The target is a BolA family transcriptional regulator from Pseudomonadota.

Target sequence: MDDLTAIENRLRAAFAPESLLLTDDTAAHAGHQGEARGRGHYMLTIVSRRFHGRAMLARHRLVYEALGKMMGEEIHSLRIEALTPEEL

Starting minibinder sequence: MPEVYIYVDVKDMNELFDKLEEKLKELNASKVLVGEGKMVGPNHLEARIAYFSEDSKEPVELVAFVRFVN

Every structure and every effect on binding described here is a computer prediction, not a measurement.

Q: D18, in the binder's first helix, forms a salt bridge with target R61. What does the replacement D18->Q do?

A: Predicted affinity falls sharply, so the starting design remains the parent, the best design so far and the basis of the next trial. Q18 only grazes target R61. Glutamine can form hydrogen bonds but has no charge, which suggests that attraction to the arginine is what matters here.

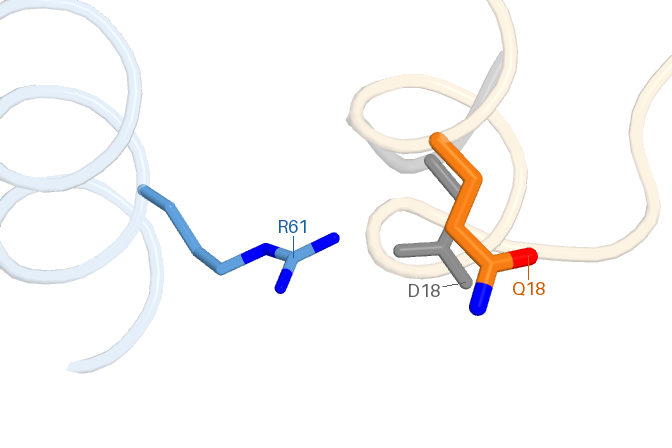
Binder D18->Q beside target R61, with the old side chain in gray, the new one in orange and the target in blue. Each close-up shows one of several predicted models, with close polar atoms joined by dashes; a bond that most other predictions lack is treated as absent in the text.

Q: Further along that helix, binder L24 lightly brushes target L57. How does L24->Y fare?

A: It ranks worse and is dropped. Y24 makes no lasting contact with the target, although binder L20 now rests against target L57. The larger, more polar ring probably fits this spot less well than leucine.

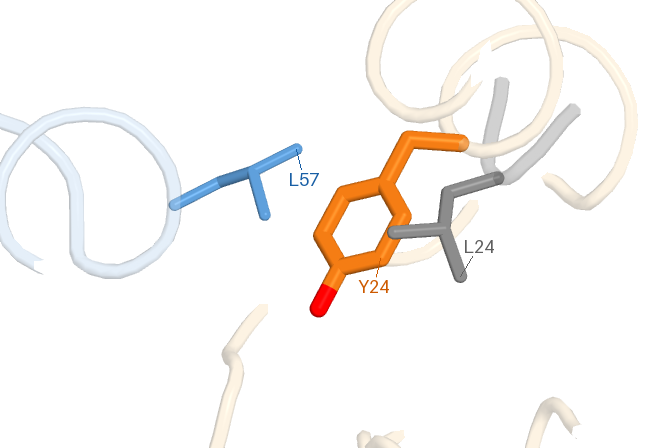
Binder L24->Y, shown with target L57.

Q: In the same helix, F17 lies against target L57, H60, R61 and Y64, binder D18 pairs with target R61, and binder E21 skims target L57 and R61. What follows from combining F17->M, D18->E and E21->D?

A: The design is much less likely to bind, by the model, and the parent stays. The binder cannot be placed reliably, so there are no new contacts to read. Charges are preserved, which points to side-chain shape or reach, but no single replacement can be blamed.

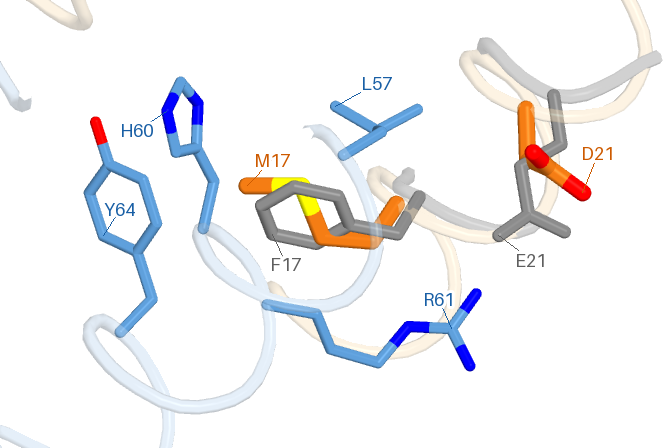
Binder F17->M and E21->D with target L57, H60, R61 and Y64.

Q: Binder N14, also in the first helix, hydrogen-bonds to target R61 through both backbone and side chain. What about N14->M?

A: This is predicted to be deleterious and is not kept. M14 retains the backbone bond and lies against target R61 and E65, but the side-chain bond is gone. Nonpolar contact seems a poor substitute for a polar interaction among these charged residues.

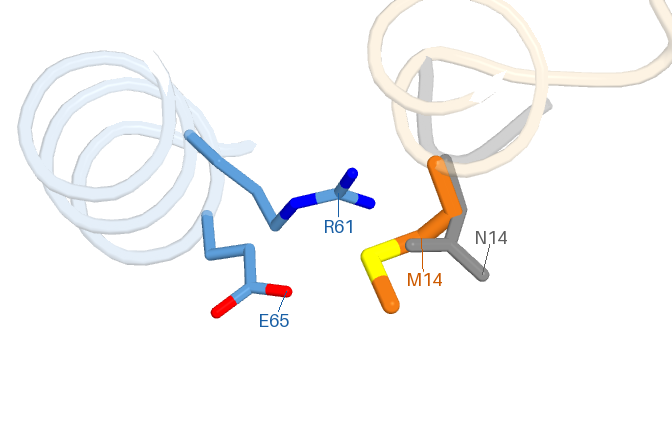
Binder N14->M beside target R61 and E65.

Q: L20, in the binder's first helix, is only just in contact with target L57. What happens with L20->F?

A: Predicted affinity falls, and leucine stays. F20 does press against target L57, so the contacts alone do not explain the loss. The ring may be awkward to accommodate within the binder itself.

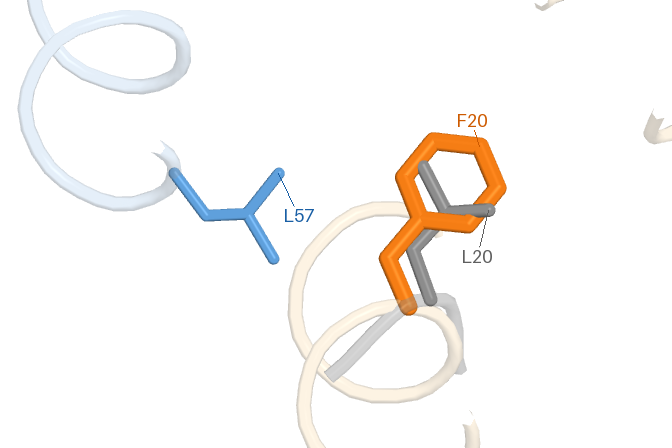
Binder L20->F next to target L57.

Q: Binder F17 sits against the helical target residues L57, H60, R61 and Y64. What is the effect of F17->D?

A: It is expected to reduce affinity greatly, and the parent is unchanged. No dependable bound arrangement emerges. Although aspartate might in principle pair with target R61, it cannot cover the surface that a phenyl ring does, and burying its charge is probably costly.

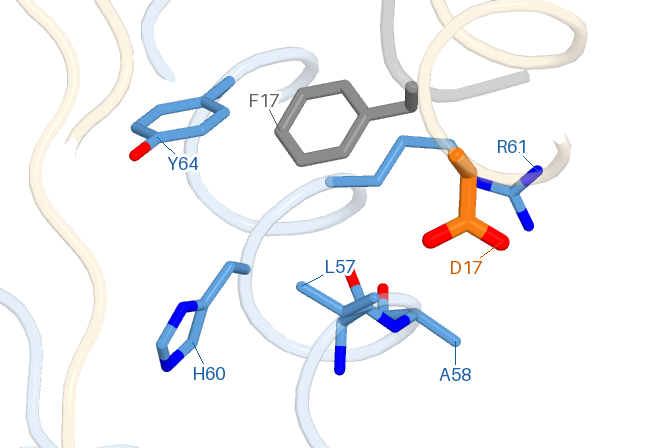
Binder F17->D among target L57, A58, H60, R61 and Y64.

Q: In the binder's second strand, M39 touches target M71 and shares a backbone hydrogen bond with target H76. How does M39->Q compare?

A: The variant ranks worse and is set aside. Q39 keeps the backbone bond but contacts target G72 instead of M71. The two side chains are similar in length, so the likely cost is the lost hydrophobic contact with this target loop.

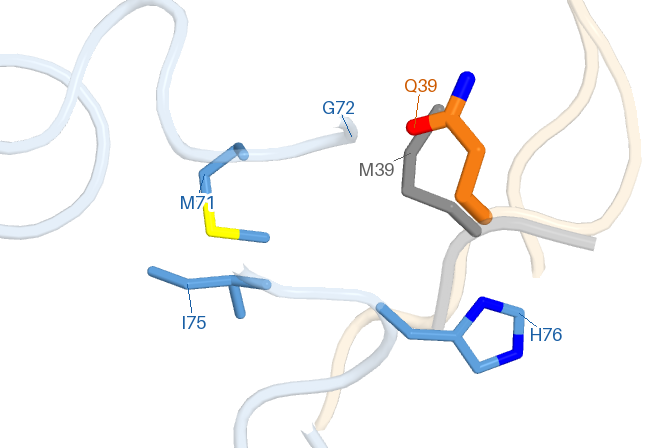
Binder M39->Q with target M71, G72, I75 and H76.

Q: Its neighbor in the strand, binder K38, rests on target S77. What does K38->Y bring?

A: By the model, this design is less likely to bind, so lysine remains. Y38 still rests on target S77 and finds no new partner. The contacts offer no clear reason for the decline.

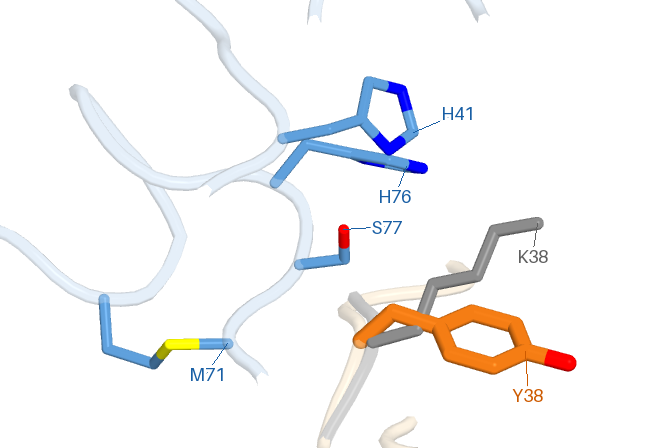
Binder K38->Y with target H41, M71, H76 and S77.

Q: Back in the first helix, binder E21 makes glancing contact with target L57 and R61. What comes of E21->R?

A: Predicted affinity drops steeply, and the replacement is discarded. The model no longer settles on a placement for the binder. A long, positive side chain near target R61 plausibly causes repulsion or crowding, so even a residue with little direct contact can be constrained.

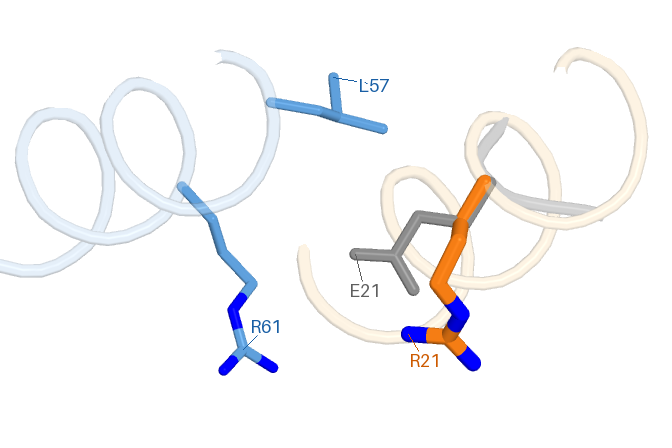
Binder E21->R near target L57 and R61.

Q: E36, in the binder's second strand, lies along L78 and R79 of a target strand. How is E36->D judged?

A: It is predicted to be deleterious, and glutamate is retained. D36 contacts target R79 but no longer L78. With the charge unchanged, the shorter reach may be responsible, or perhaps aspartate's weaker preference for strands.

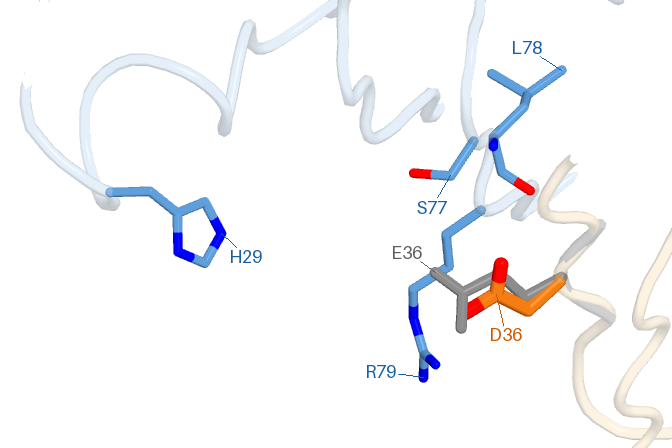
Binder E36->D with target H29, S77, L78 and R79.

Q: Binder F17 meets target L57, H60, R61 and Y64, and binder E36 meets target L78 and R79. I49, in the binder's third strand, just reaches target L57. What do F17->Y, E36->D and I49->V do together?

A: They rank far worse, and none is carried forward. The modelled complex is too uncertain to interpret. E36->D is already unfavorable alone, and the added hydroxyl on binder Y17 may be hard to bury, but this trial cannot apportion the loss.

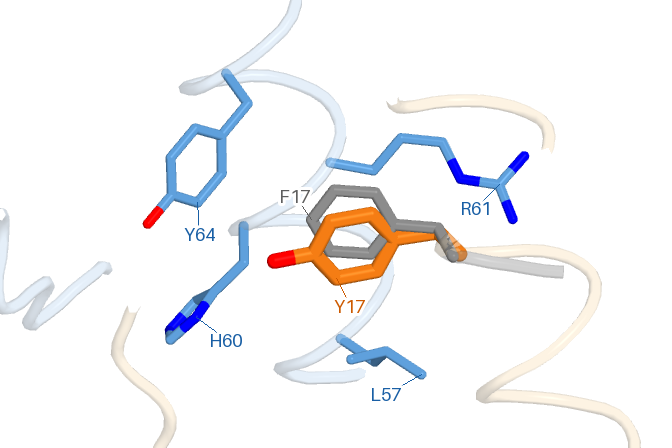
Binder F17->Y with target L57, H60, R61 and Y64.

Q: Binder N14 hydrogen-bonds to target R61. In the second strand, binder V34 touches target R79, and binder G37 pairs through its backbone with target L78. What is the result of N14->D, V34->A and G37->I?

A: Predicted affinity rises sharply, and this design becomes the parent. I37 keeps the strand pairing, nestles against target Y64 and M71, and adds a backbone hydrogen bond to that tyrosine. Binder D14 keeps its backbone bond to target R61 but sits near the like charge of target E65, while binder A34 only skims target H60, R79 and I80.

Elsewhere, binder L20 and L24 settle onto target L57, with the latter also reaching target M56. Binder M13, F17 and M39 lose touch with target Y64, H60 and M71, respectively. Filling the space beside glycine with a hydrophobic side chain is a plausible source of the gain, though this trial does not separate the three replacements.

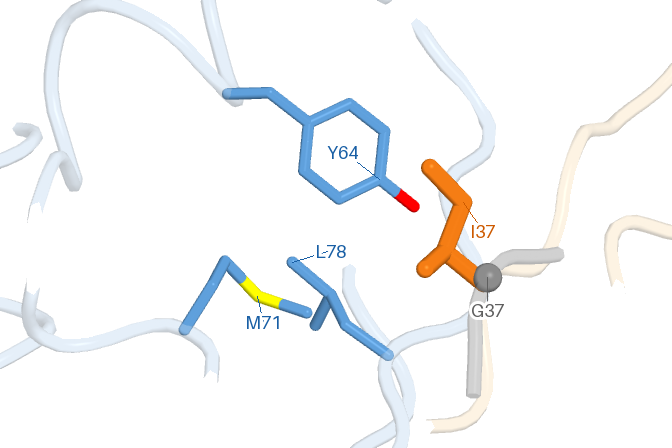
Binder G37->I with target Y64, M71 and L78.

Q: Binder I37 now contacts target Y64 and M71 while pairing with target L78. What does I37->V change?

A: The design is far less likely to bind, by the model, so isoleucine stays. V37 keeps the pairing and still touches target Y64, but loses both the hydrogen bond to it and the contact with target M71. Several surrounding contacts revert to the starting pattern. Valine is just one carbon smaller, which suggests that isoleucine's reach is important to the previous gain.

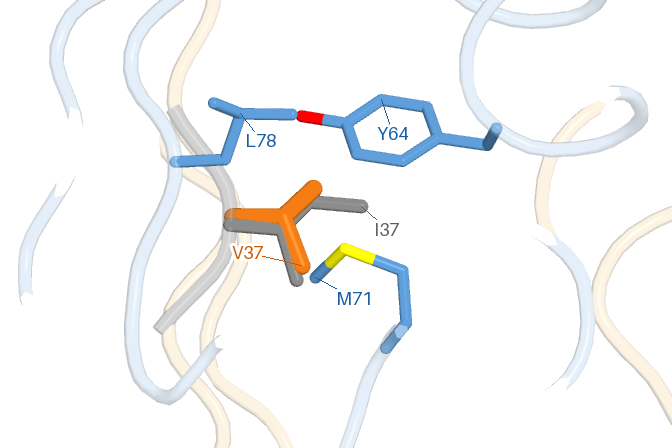
Binder I37->V with target Y64, M71 and L78.

Q: In the same strand, binder G35 makes backbone hydrogen bonds to target H60 and I80. How does G35->L turn out?

A: It is expected to enhance affinity and joins the parent. L35 keeps the bond to target I80 and trades the one to H60 for side-chain contact with target L57, H60 and Y64. Binder V32, A34 and M39 gain contact with target H60, R79 and M71, respectively, while binder E36 loses target L78. Alternate residues in a strand point the same way, so leucine probably extends the hydrophobic surface formed by binder I37 and M39.

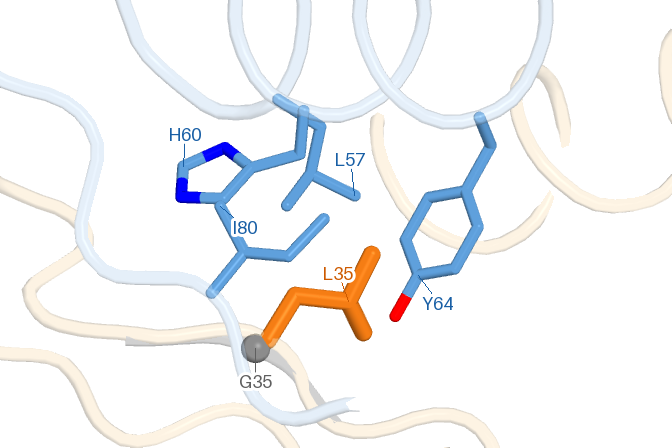
Binder G35->L among target L57, H60, Y64 and I80.

Q: Binder M39 now lies against target M71 and G72, with backbone hydrogen bonding to target H76. What about M39->Y?

A: This is predicted to be beneficial and is carried forward. Y39 keeps the same partners. Target Y64 regains contact with binder M13 and loses it with binder L35 and I37. A broad, rigid ring may cover the target loop better than methionine or glutamine, although the contacts do not establish this.

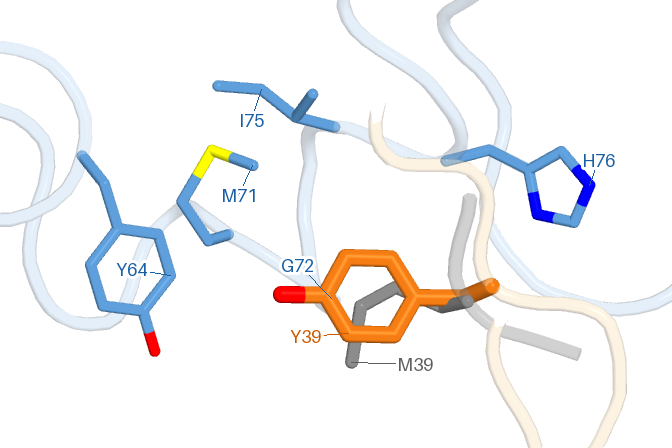
Binder M39->Y with target Y64, M71, G72, I75 and H76.

Q: Binder K38 touches target S77, binder Y39 engages target M71, G72 and H76, and P59, in a binder loop, has no persistent target partner. What follows from K38->E, Y39->F and P59->E?

A: The combination is predicted to be roughly neutral, and the parent is kept. E38 stays on target S77 and adds contact and a hydrogen bond with target H76. Binder F39 preserves the tyrosine's contacts, and binder E59 remains unengaged. The tyrosine hydroxyl therefore looks dispensable, though opposing effects could be cancelling.

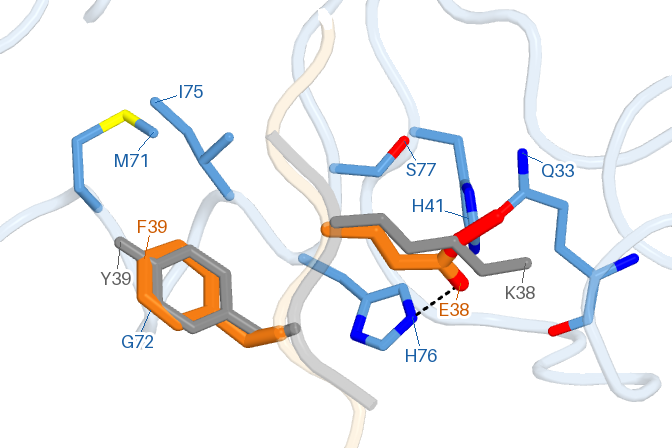
Binder Y39->F and K38->E with target residues including M71, G72, H76 and S77.

Q: In the parent, binder E21 rests on target L57 and hydrogen-bonds to the backbone of target L57 and A58. Binder I37 touches target M71, and binder Y39 covers target M71 and G72. How do E21->D, I37->V and Y39->M fare?

A: Together they rank worse and are not adopted. D21 loses those hydrogen bonds, presumably for lack of reach, and only brushes target M56, L57 and R61. Binder V37 contacts target Y64 and M71, and binder M39 contacts target M71, G72 and H76. Both nevertheless come off worse in earlier single comparisons, so all three replacements may contribute.

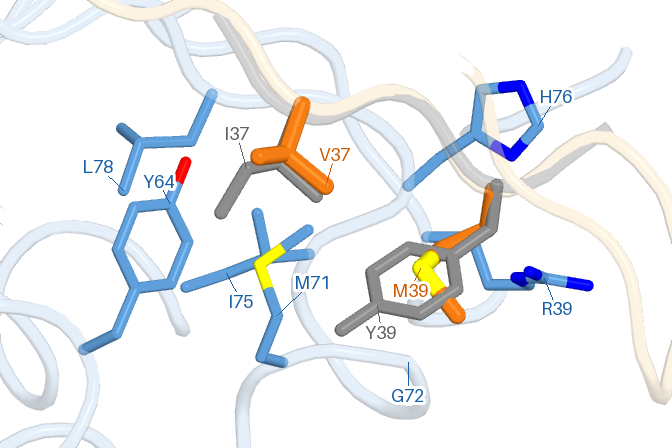
Binder Y39->M and I37->V with target residues including Y64, M71, G72, H76 and L78.

Q: Binder L35 touches target L57 and H60, binder E36 touches target R79, and binder I37 touches target M71. This stretch also pairs with the backbone of target I80 and L78. What happens with L35->G, E36->P and I37->A?

A: Predicted affinity falls a long way, and the parent stands. G35 loses stable contact, including the bond to target I80. Binder P36 still meets target R79, and binder A37 keeps only its backbone bond to target L78. Binder L24 and V32 also come away from target L57, and the latter from target M56. The replacements strip away hydrophobic bulk, and glycine followed by proline probably disturbs the strand too.

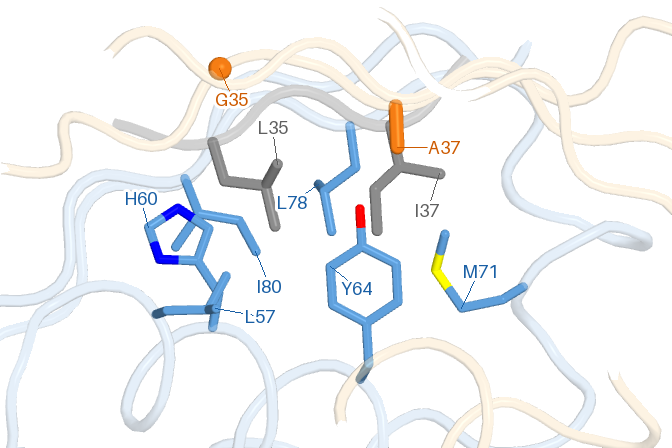
Binder I37->A and L35->G with target L57, H60, Y64, M71, L78 and I80.

Q: Binder K38, between I37 and Y39 in the strand, leans on target S77. What does K38->G do?

A: It is expected to reduce affinity, so lysine is kept. G38 has only faint contact with target H76 and S77, although binder E36 regains target L78. Losing the side chain removes some packing, and glycine's flexibility may loosen the strand.

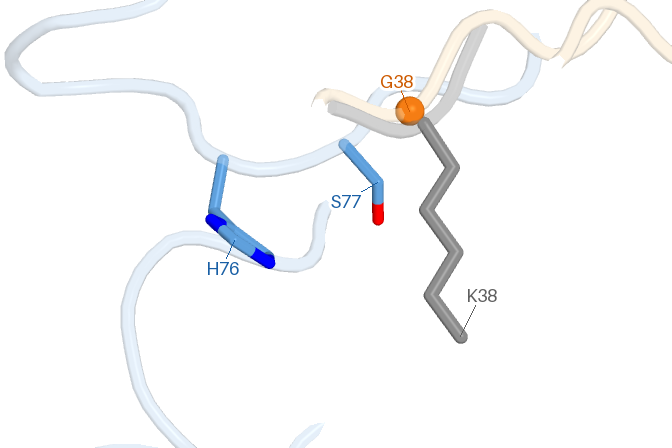
Binder K38->G beside target H76 and S77.

The best design overall carries N14->D, V34->A, G35->L, G37->I and M39->Y. It ranks far better than the start, and its interface is predicted with confidence.

Final sequence: MPEVYIYVDVKDMDELFDKLEEKLKELNASKVLALEIKYVGPNHLEARIAYFSEDSKEPVELVAFVRFVN

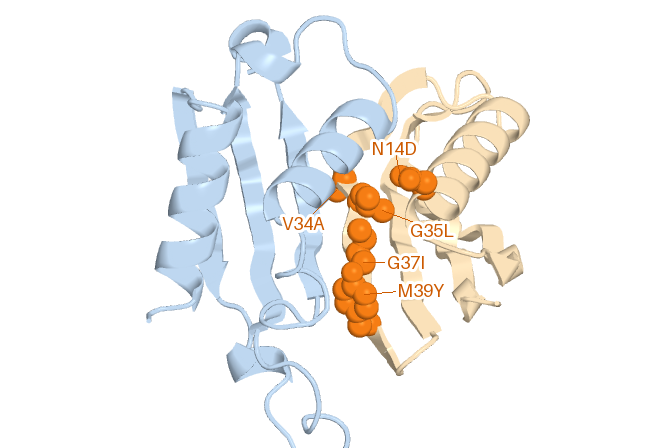
The final complex, with the target in pale blue, the binder in pale orange and the side chains that differ from the start as orange spheres.

For this target, the predictions favor a binder that presents a strand and a helix together. Binder strand positions 35, 37 and 39 pair through the backbone with target I80, L78 and H76, and do best with substantial hydrophobic side chains. That means leucine at 35 against target L57 and H60, isoleucine at 37 reaching target M71, and an aromatic ring at 39 over target M71 and G72. Between them, binder E36 and K38 lie along target R79 and S77, and glutamate at 38 appears tolerable in the one combination tried.

On the binder helix, the predictions favor F17 against target L57, R61 and Y64, flanked by acidic residues. Binder D18 forms a salt bridge with target R61, and binder E21 reaches the backbone of target L57 and A58. Binder D14 also bridges to target R61 in the final model, though its own contribution is never isolated. Leucines at binder positions 20 and 24 help enclose target L57.

Within the binder, the predictions argue against neutralizing 18, reversing the charge at 21, or placing methionine at 14, aspartate at 17 or glutamine at 39. They also disfavor the aromatic rings tried at 20, 24 and 38, and trimming the strand to aspartate at 36, valine at 37 or glycine at 38. Added bulk is favored where the strand turns its side chains toward the target's hydrophobic surface, with the backbone pairing left intact.